The target is the flagellar biosynthesis protein FlgN from Pseudomonadota.

Target sequence: MTIQAAQQLLSLLKSELQAAKQLNAMLLEEREALTNSNTAVIDEVSRKKQPLLVQLEQSGRQRNQLLKNVGFPPGKSGLEAFIDNQDASVARQLTQLTGELKQLARSCHEHNQINGGIVNVNRQYLQRAMSILRGREPDSDAYGPGGEYTSQVVRQPLIGRV

Starting minibinder sequence: FEGMTEDEKEAAVAAMLDDMDRQIAARRRELEGEGPLPGDQAFRLYNAKYSVIFAKIDLSLGEMPPEEVAAYIEEIAEYLKQ

Folding the sequences together gives this model.
Amino acid sequence: MTIQAAQQLLSLLKSELQAAKQLNAMLLEEREALTNSNTAVIDEVSRKKQPLLVQLEQSGRQRNQLLKNVGFPPGKSGLEAFIDNQDASVARQLTQLTGELKQLARSCHEHNQINGGIVNVNRQYLQRAMSILRGREPDSDAYGPGGEYTSQVVRQPLIGRV
Amino acid sequence: FEGMTEDEKEAAVAAMLDDMDRQIAARRRELEGEGPLPGDQAFRLYNAKYSVIFAKIDLSLGEMPPEEVAAYIEEIAEYLKQ
């Protein structure tokens, strides 16, 4: 009987689902901040997301380990087989939780891709603007002998030793 | 993937995800040692890390088959080059 394993999996899935719900909401908040160029909110959301992502990764590993410990393969096939082996009430709860988690994981995946795309577009603008500013400021003689220390720019790896 | 069982495909892409995750983490740690990154560079590294984590979850739940995960890994790698 795997009643203890079923209770542990229910607990893991509930915790994982909670983290995924919070993450999904934060990814939407991030998109709004990216759209509005609200850098303070972008930084805050990025900081808050990190522990949720760690928690999600750990929960996934714990799920696979739990399945392995009771003789089921990891991944989809093992999870489905384990659920089929449970009483109807427990199986229904596990199926509902995994279904909700699949939906939230897909949503988080899509939101992250969209948010990455927004940053990629904004990066092109920032890189273009930075190139114009760098060309004017690094070539300026306003800093006196700064230009004669070109070997000292060895600490600027972004675009080589300009 | 030709000639591989589904279990072998899953294991192969899981190993590729772990390797990419380690590469991103090592790069993140290296850059943190140089002080705060420009916001777009920091965001891009974190975004790639999130993509790896979501791919691992989707693989483990069966939402993405190994072939789709492999294609997604290539997308992440290309994103990091930009």

All structures and binding effects described here are computed, and none has been measured.

The first candidate carries Y79E in binder helix 3, and its predicted effect on binding is neutral. Y79 only grazes target G116 and N120. The glutamate forms a hydrogen bond to N120, but binder Q82 loses its own bond to that residue and rearranges its bonding to target R123. The gain and loss plausibly cancel, and the starting design remains the current lead.

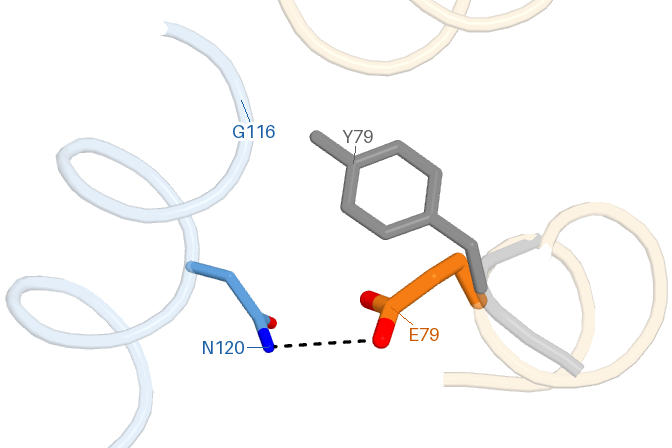
Y79E beside target G116 and N120, with the old side chain in gray, the new one in orange and target residues in blue. Throughout, dashed lines are the polar contacts of just the one model drawn; the text follows the consensus of the predictions, so the two can differ.

After F43H, in binder helix 2, predicted binding is reduced. The phenylalanine rests against target E30, L34, N115 and V119, whereas histidine makes only light contact with target E30, S46 and V119. Hydrogen bonds from binder N47 to target N112 and from binder Q82 to target N120 also disappear. The smaller, more polar ring appears to fill this site poorly.

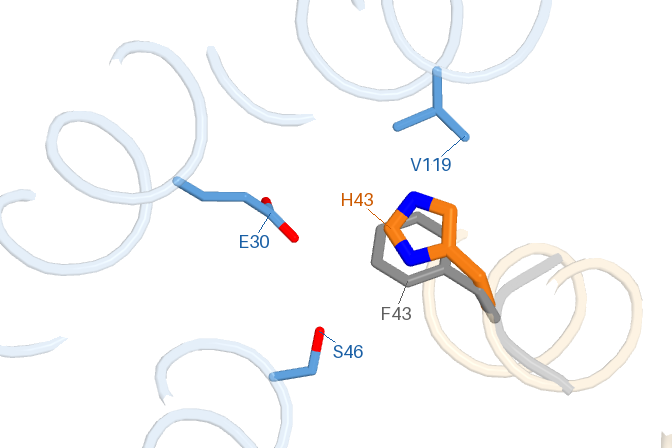
F43H near target E30, S46 and V119, with the old binder laid onto the new pose.

Candidate E68Q, altered in helix 3, matches the current lead in predicted affinity. Neither glutamate nor glutamine holds a steady contact with the target here, so removing the charge has no evident interaction to disturb. The mutation is not kept.

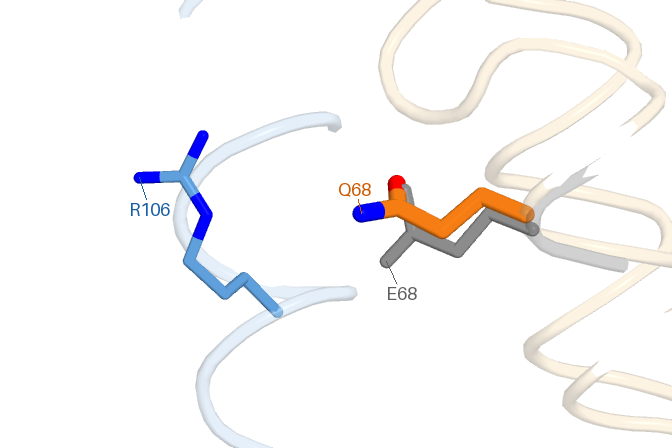
E68Q shown with target R106.

With L61K, in helix 2, modelled binding suffers severely. The leucine lies against target L101 and K102, while the lysine candidate cannot be placed reliably on the target, so its contacts are unknown. A likely cause is that a positive charge replaces a nonpolar group next to both a hydrophobic residue and another lysine.

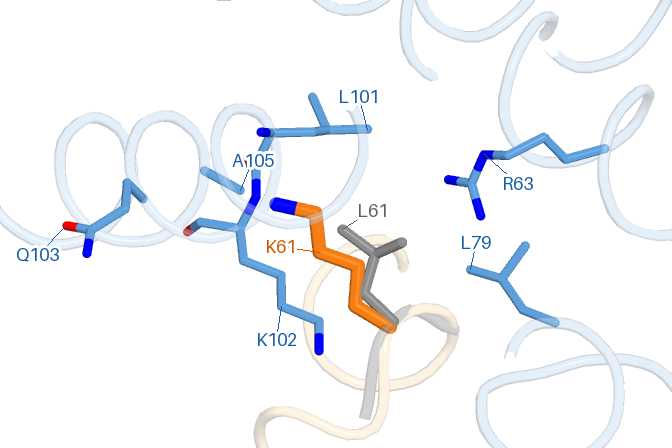
L61K laid onto the earlier design's pose, among target R63, L79, L101, K102, Q103 and A105.

Once E68L is introduced, the design is predicted to become a weaker binder. Unlike the glutamate, the leucine finds a partner, target L126. Binder F43 moves from target V119 to G116, binder E75 and Y79 meet target V121 and I118, respectively, and binder Q82 loses its hydrogen bond to target N120. These scattered changes suggest that the added hydrophobic group encourages a different, less favorable fit.

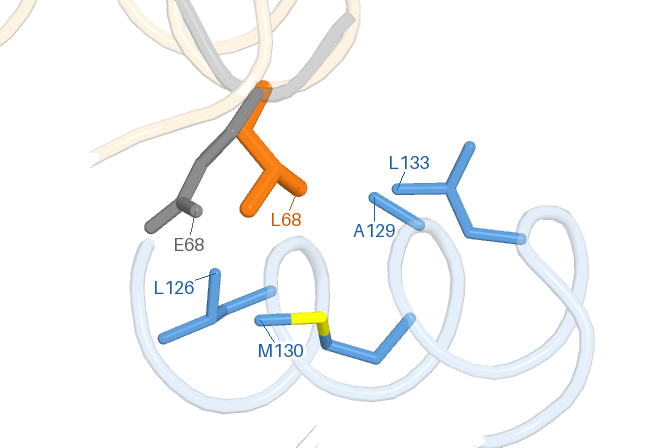
E68L near target L126, A129, M130 and L133, with the old binder laid onto the new pose.

The computed effect of F43S on binding is negative. Serine is too short to cover the surface that the ring occupies and only brushes target E30 and V119. As with histidine, binder N47 loses hydrogen bonds to target N112, which suggests that F43 also helps seat the next turn of its helix.

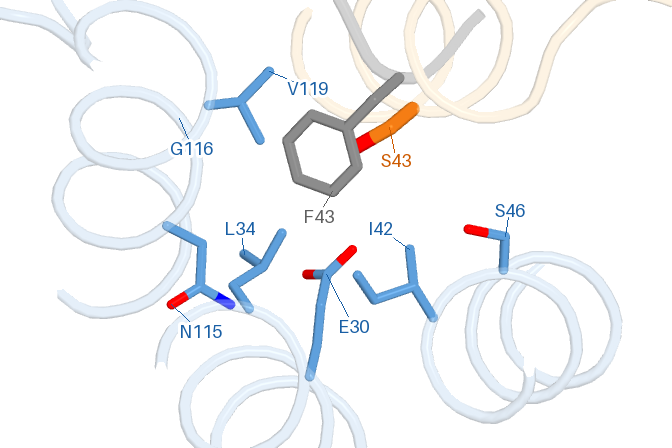
F43S among target E30, L34, I42, S46, N115, G116 and V119.

Binding after R44A, in helix 2, is expected to be reduced. The arginine sits close to the like-charged target R123, but also packs against it. Alanine scarcely reaches that residue, and the backbone hydrogen bond from binder Q82 to R123 is lost. The long side chain's packing may be worth more than relief from the repulsion.

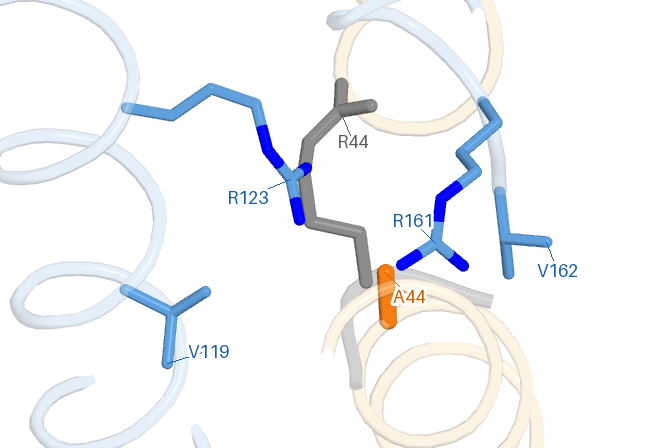
R44A with target V119, R123, R161 and V162.

Candidate F43K shows a loss of predicted affinity. The lysine forms a salt bridge with target D43, and binder Y79 gains contact with target I118. However, the ring's packing is gone, and binder N47 again loses hydrogen bonds to target N112. Together with the histidine and serine results, this points to a need for nonpolar bulk that a charge pair does not meet.

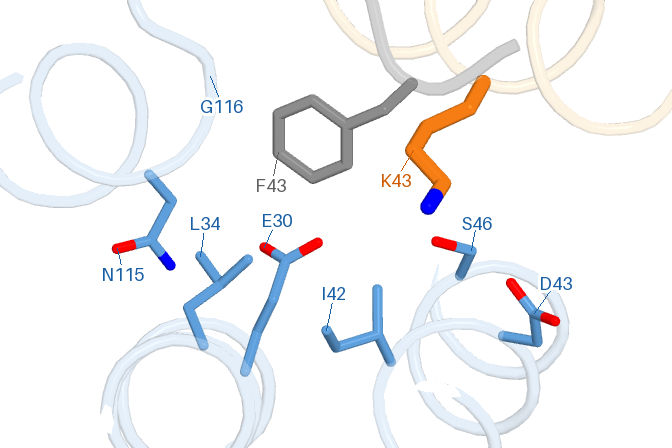
F43K among target E30, L34, I42, D43, S46, N115 and G116.

In the case of Q82Y, at the binder's C-terminus, predicted binding suffers. Glutamine hydrogen-bonds to target N120 and, through its backbone, to target R123. Tyrosine keeps neither bond and only skims R123, probably because its rigid ring cannot take the place of a flexible amide.

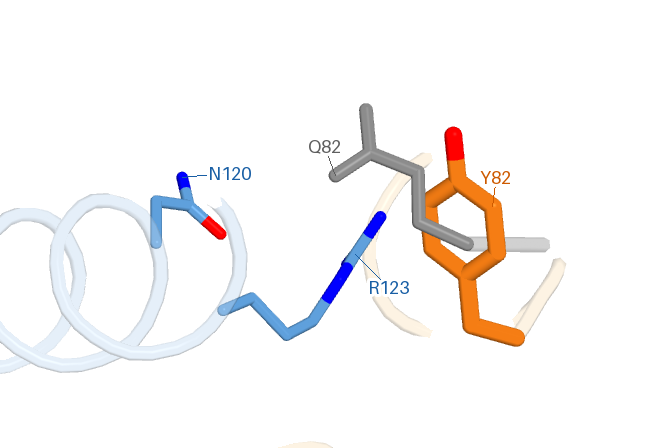
Q82Y beside target N120 and R123.

Once F54Y and L61A are introduced together in helix 2, the design is modelled as a far weaker binder. In the current lead, F54 nestles among target L23, L53, C108, H109 and N112, and binder L61 covers target L101 and K102. The candidate yields no dependable bound structure. Burying a hydroxyl and shortening the leucine could each be costly, but their effects cannot be separated. The starting design is still the current lead.

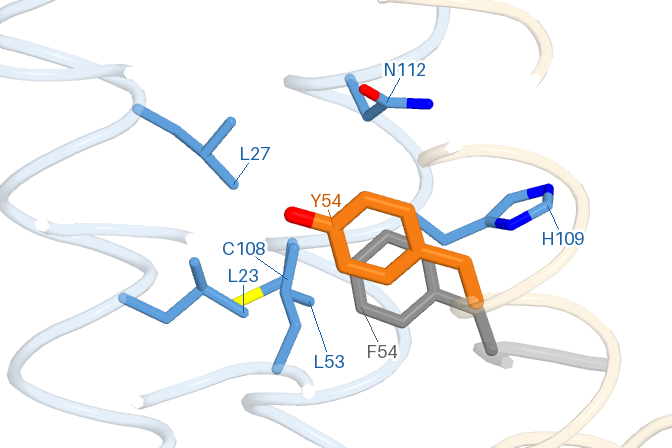
F54Y among target L23, L27, L53, C108, H109 and N112.

The predicted effect of Y46Q, in helix 2, is positive. Tyrosine simply leans on target Q50, whereas glutamine hydrogen-bonds to Q50 and to the backbone of target S46, and lies along target K49. Nearby, binder K49 gains packing with target E57, and binder Y50 bonds to the backbone of target L53. An amide that both donates and accepts hydrogen bonds seems better suited to this polar patch. This candidate becomes the current lead.

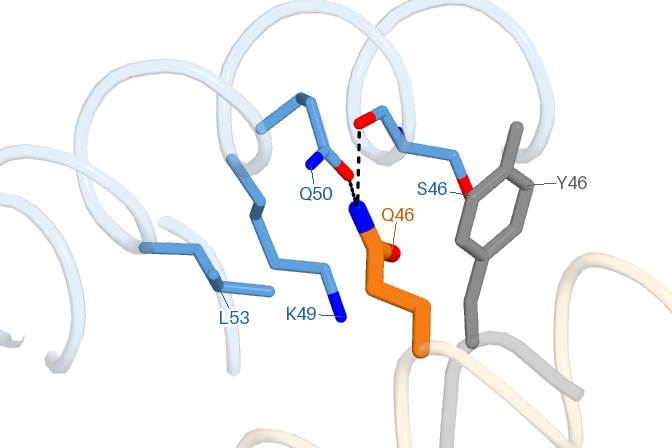
Y46Q beside target S46, K49, Q50 and L53.

After Y50A, one helical turn further along, computed binding is improved. The tyrosine contacts target L23, K49 and L53 and hydrogen-bonds to the backbone of the latter two, while alanine retains only the L53 packing. Binder K49 also loses packing, but binder Q46 now settles against target S46 and L53, and binder F54 reaches target L27. Removing the bulky ring may let these neighbors fit more closely. Y50A joins Y46Q in the current lead.

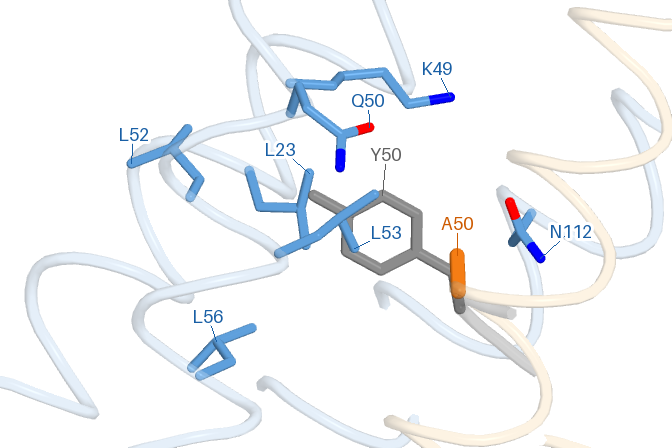
Y50A among target L23, K49, Q50, L52, L53, L56 and N112.

Candidate D40E, also in helix 2, is on a par with the current lead in predicted affinity. Both acids form a salt bridge with target R123. The longer glutamate adds packing against target V119 and R123, but binder R44 gives up its contact with V119. The exchange appears even, and D40 stays.

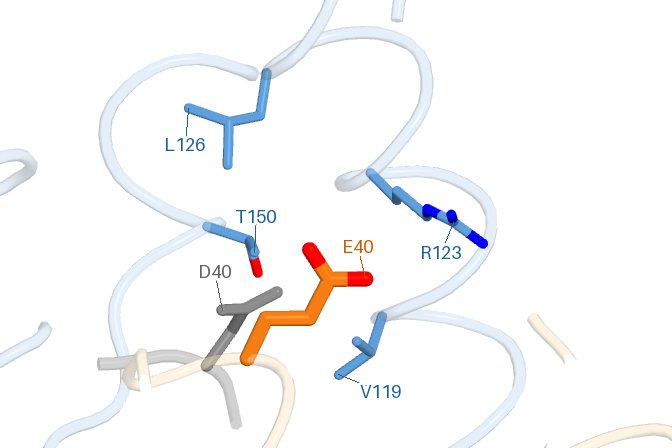
D40E with target V119, R123, L126 and T150.

With D58L, in helix 2, modelled binding improves. In the current lead the aspartate makes only marginal contact with target H109, whereas leucine fits against target A105, R106 and H109. Binder E10 and I57 also gain contact with target G75 and L56, respectively, and the backbone of binder E63 bonds to R106. Despite its basic residues, this patch seems to reward a side chain that covers its nonpolar surface. D58L is carried forward.

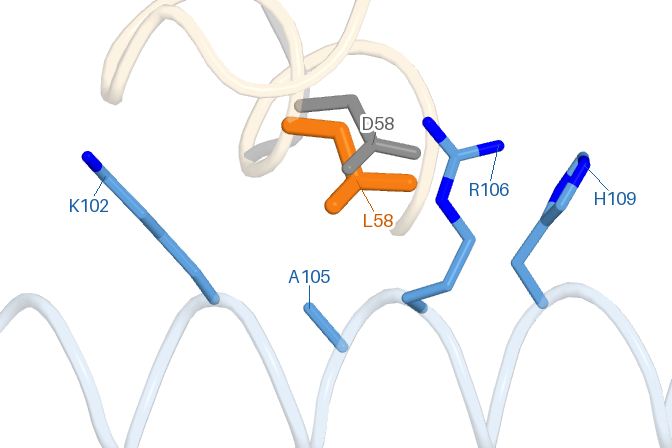
D58L beside target K102, A105, R106 and H109.

Once E68R is introduced, the design is predicted to bind neither more tightly nor more weakly. In the current lead, E68 forms a salt bridge with target R106. Arginine puts a like charge there instead, and the backbone bond from binder E63 to R106 is lost. These contacts do not explain the unchanged outcome. E68 is retained.

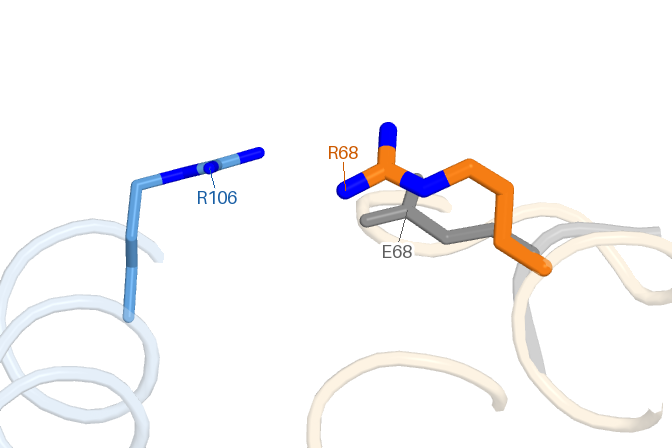
E68R shown with target R106.

The combined effect of P38T and Y72H on predicted binding is positive. Binder position 38 lies in a loop and has no steady target contact as either proline or threonine. In helix 3, histidine preserves the tyrosine's packing against target H109 and Q113 but lacks its hydrogen bond to H109. The contacts offer no clear reason for the gain, and neither mutation can be credited alone. Both are kept.

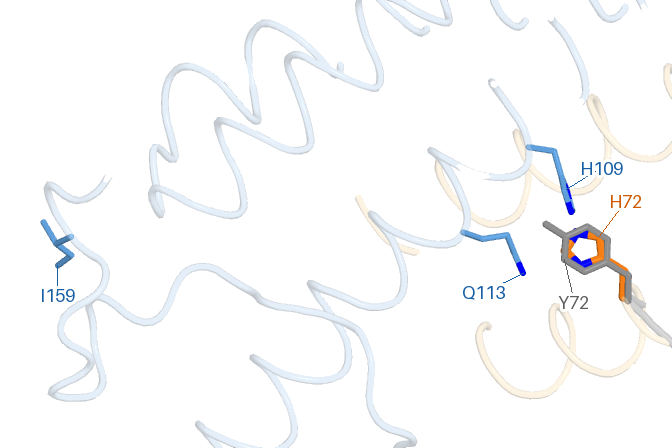
Y72H with target H109, Q113 and I159.

The best design overall is this last candidate, which combines P38T, Y46Q, Y50A, D58L and Y72H. It is predicted to bind far better than the starting design, and its interface is modelled with confidence.

Final minibinder sequence: FEGMTEDEKEAAVAAMLDDMDRQIAARRRELEGEGPLTGDQAFRLQNAKASVIFAKILLSLGEMPPEEVAAHIEEIAEYLKQ

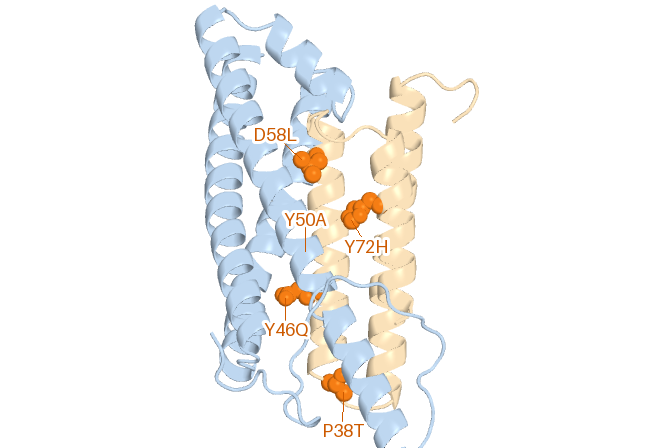
The whole final complex, with the target in pale blue, the binder in pale orange and the side chains that differ from the start as orange spheres.

The predictions favor a binder that presents a row of hydrophobic side chains to FlgN along helix 2. Binder F43 covers the site around target L34 and V119, and binder F54 sits among target L23, L27, C108, H109 and N112. Binder I53, I57 and L61 extend the packing across target L53, L56 and L101. At binder position 58, leucine is preferred to aspartate against target A105, R106 and H109. Larger is not always better, since alanine outperforms tyrosine at binder position 50.

Around this row, the models favor well-placed polar groups, notably glutamine at binder position 46 for target S46, K49 and Q50, and glutamine at binder position 82 for target N120. The final model also retains hydrogen bonds from binder N47 and S51 to target N112 and a salt bridge from binder K49 to target E57, although no candidate tests these directly. The binder fares better with arginine than alanine at position 44, and its T38 and H72 are supported only as a pair.

On the binder, the predictions argue against small, polar or charged replacements for F43, lysine at position 61, F54Y combined with L61A, leucine at position 68 and tyrosine at position 82. They favor preserving the hydrophobic row and its neighboring hydrogen bonds over adding a contact that displaces an existing one.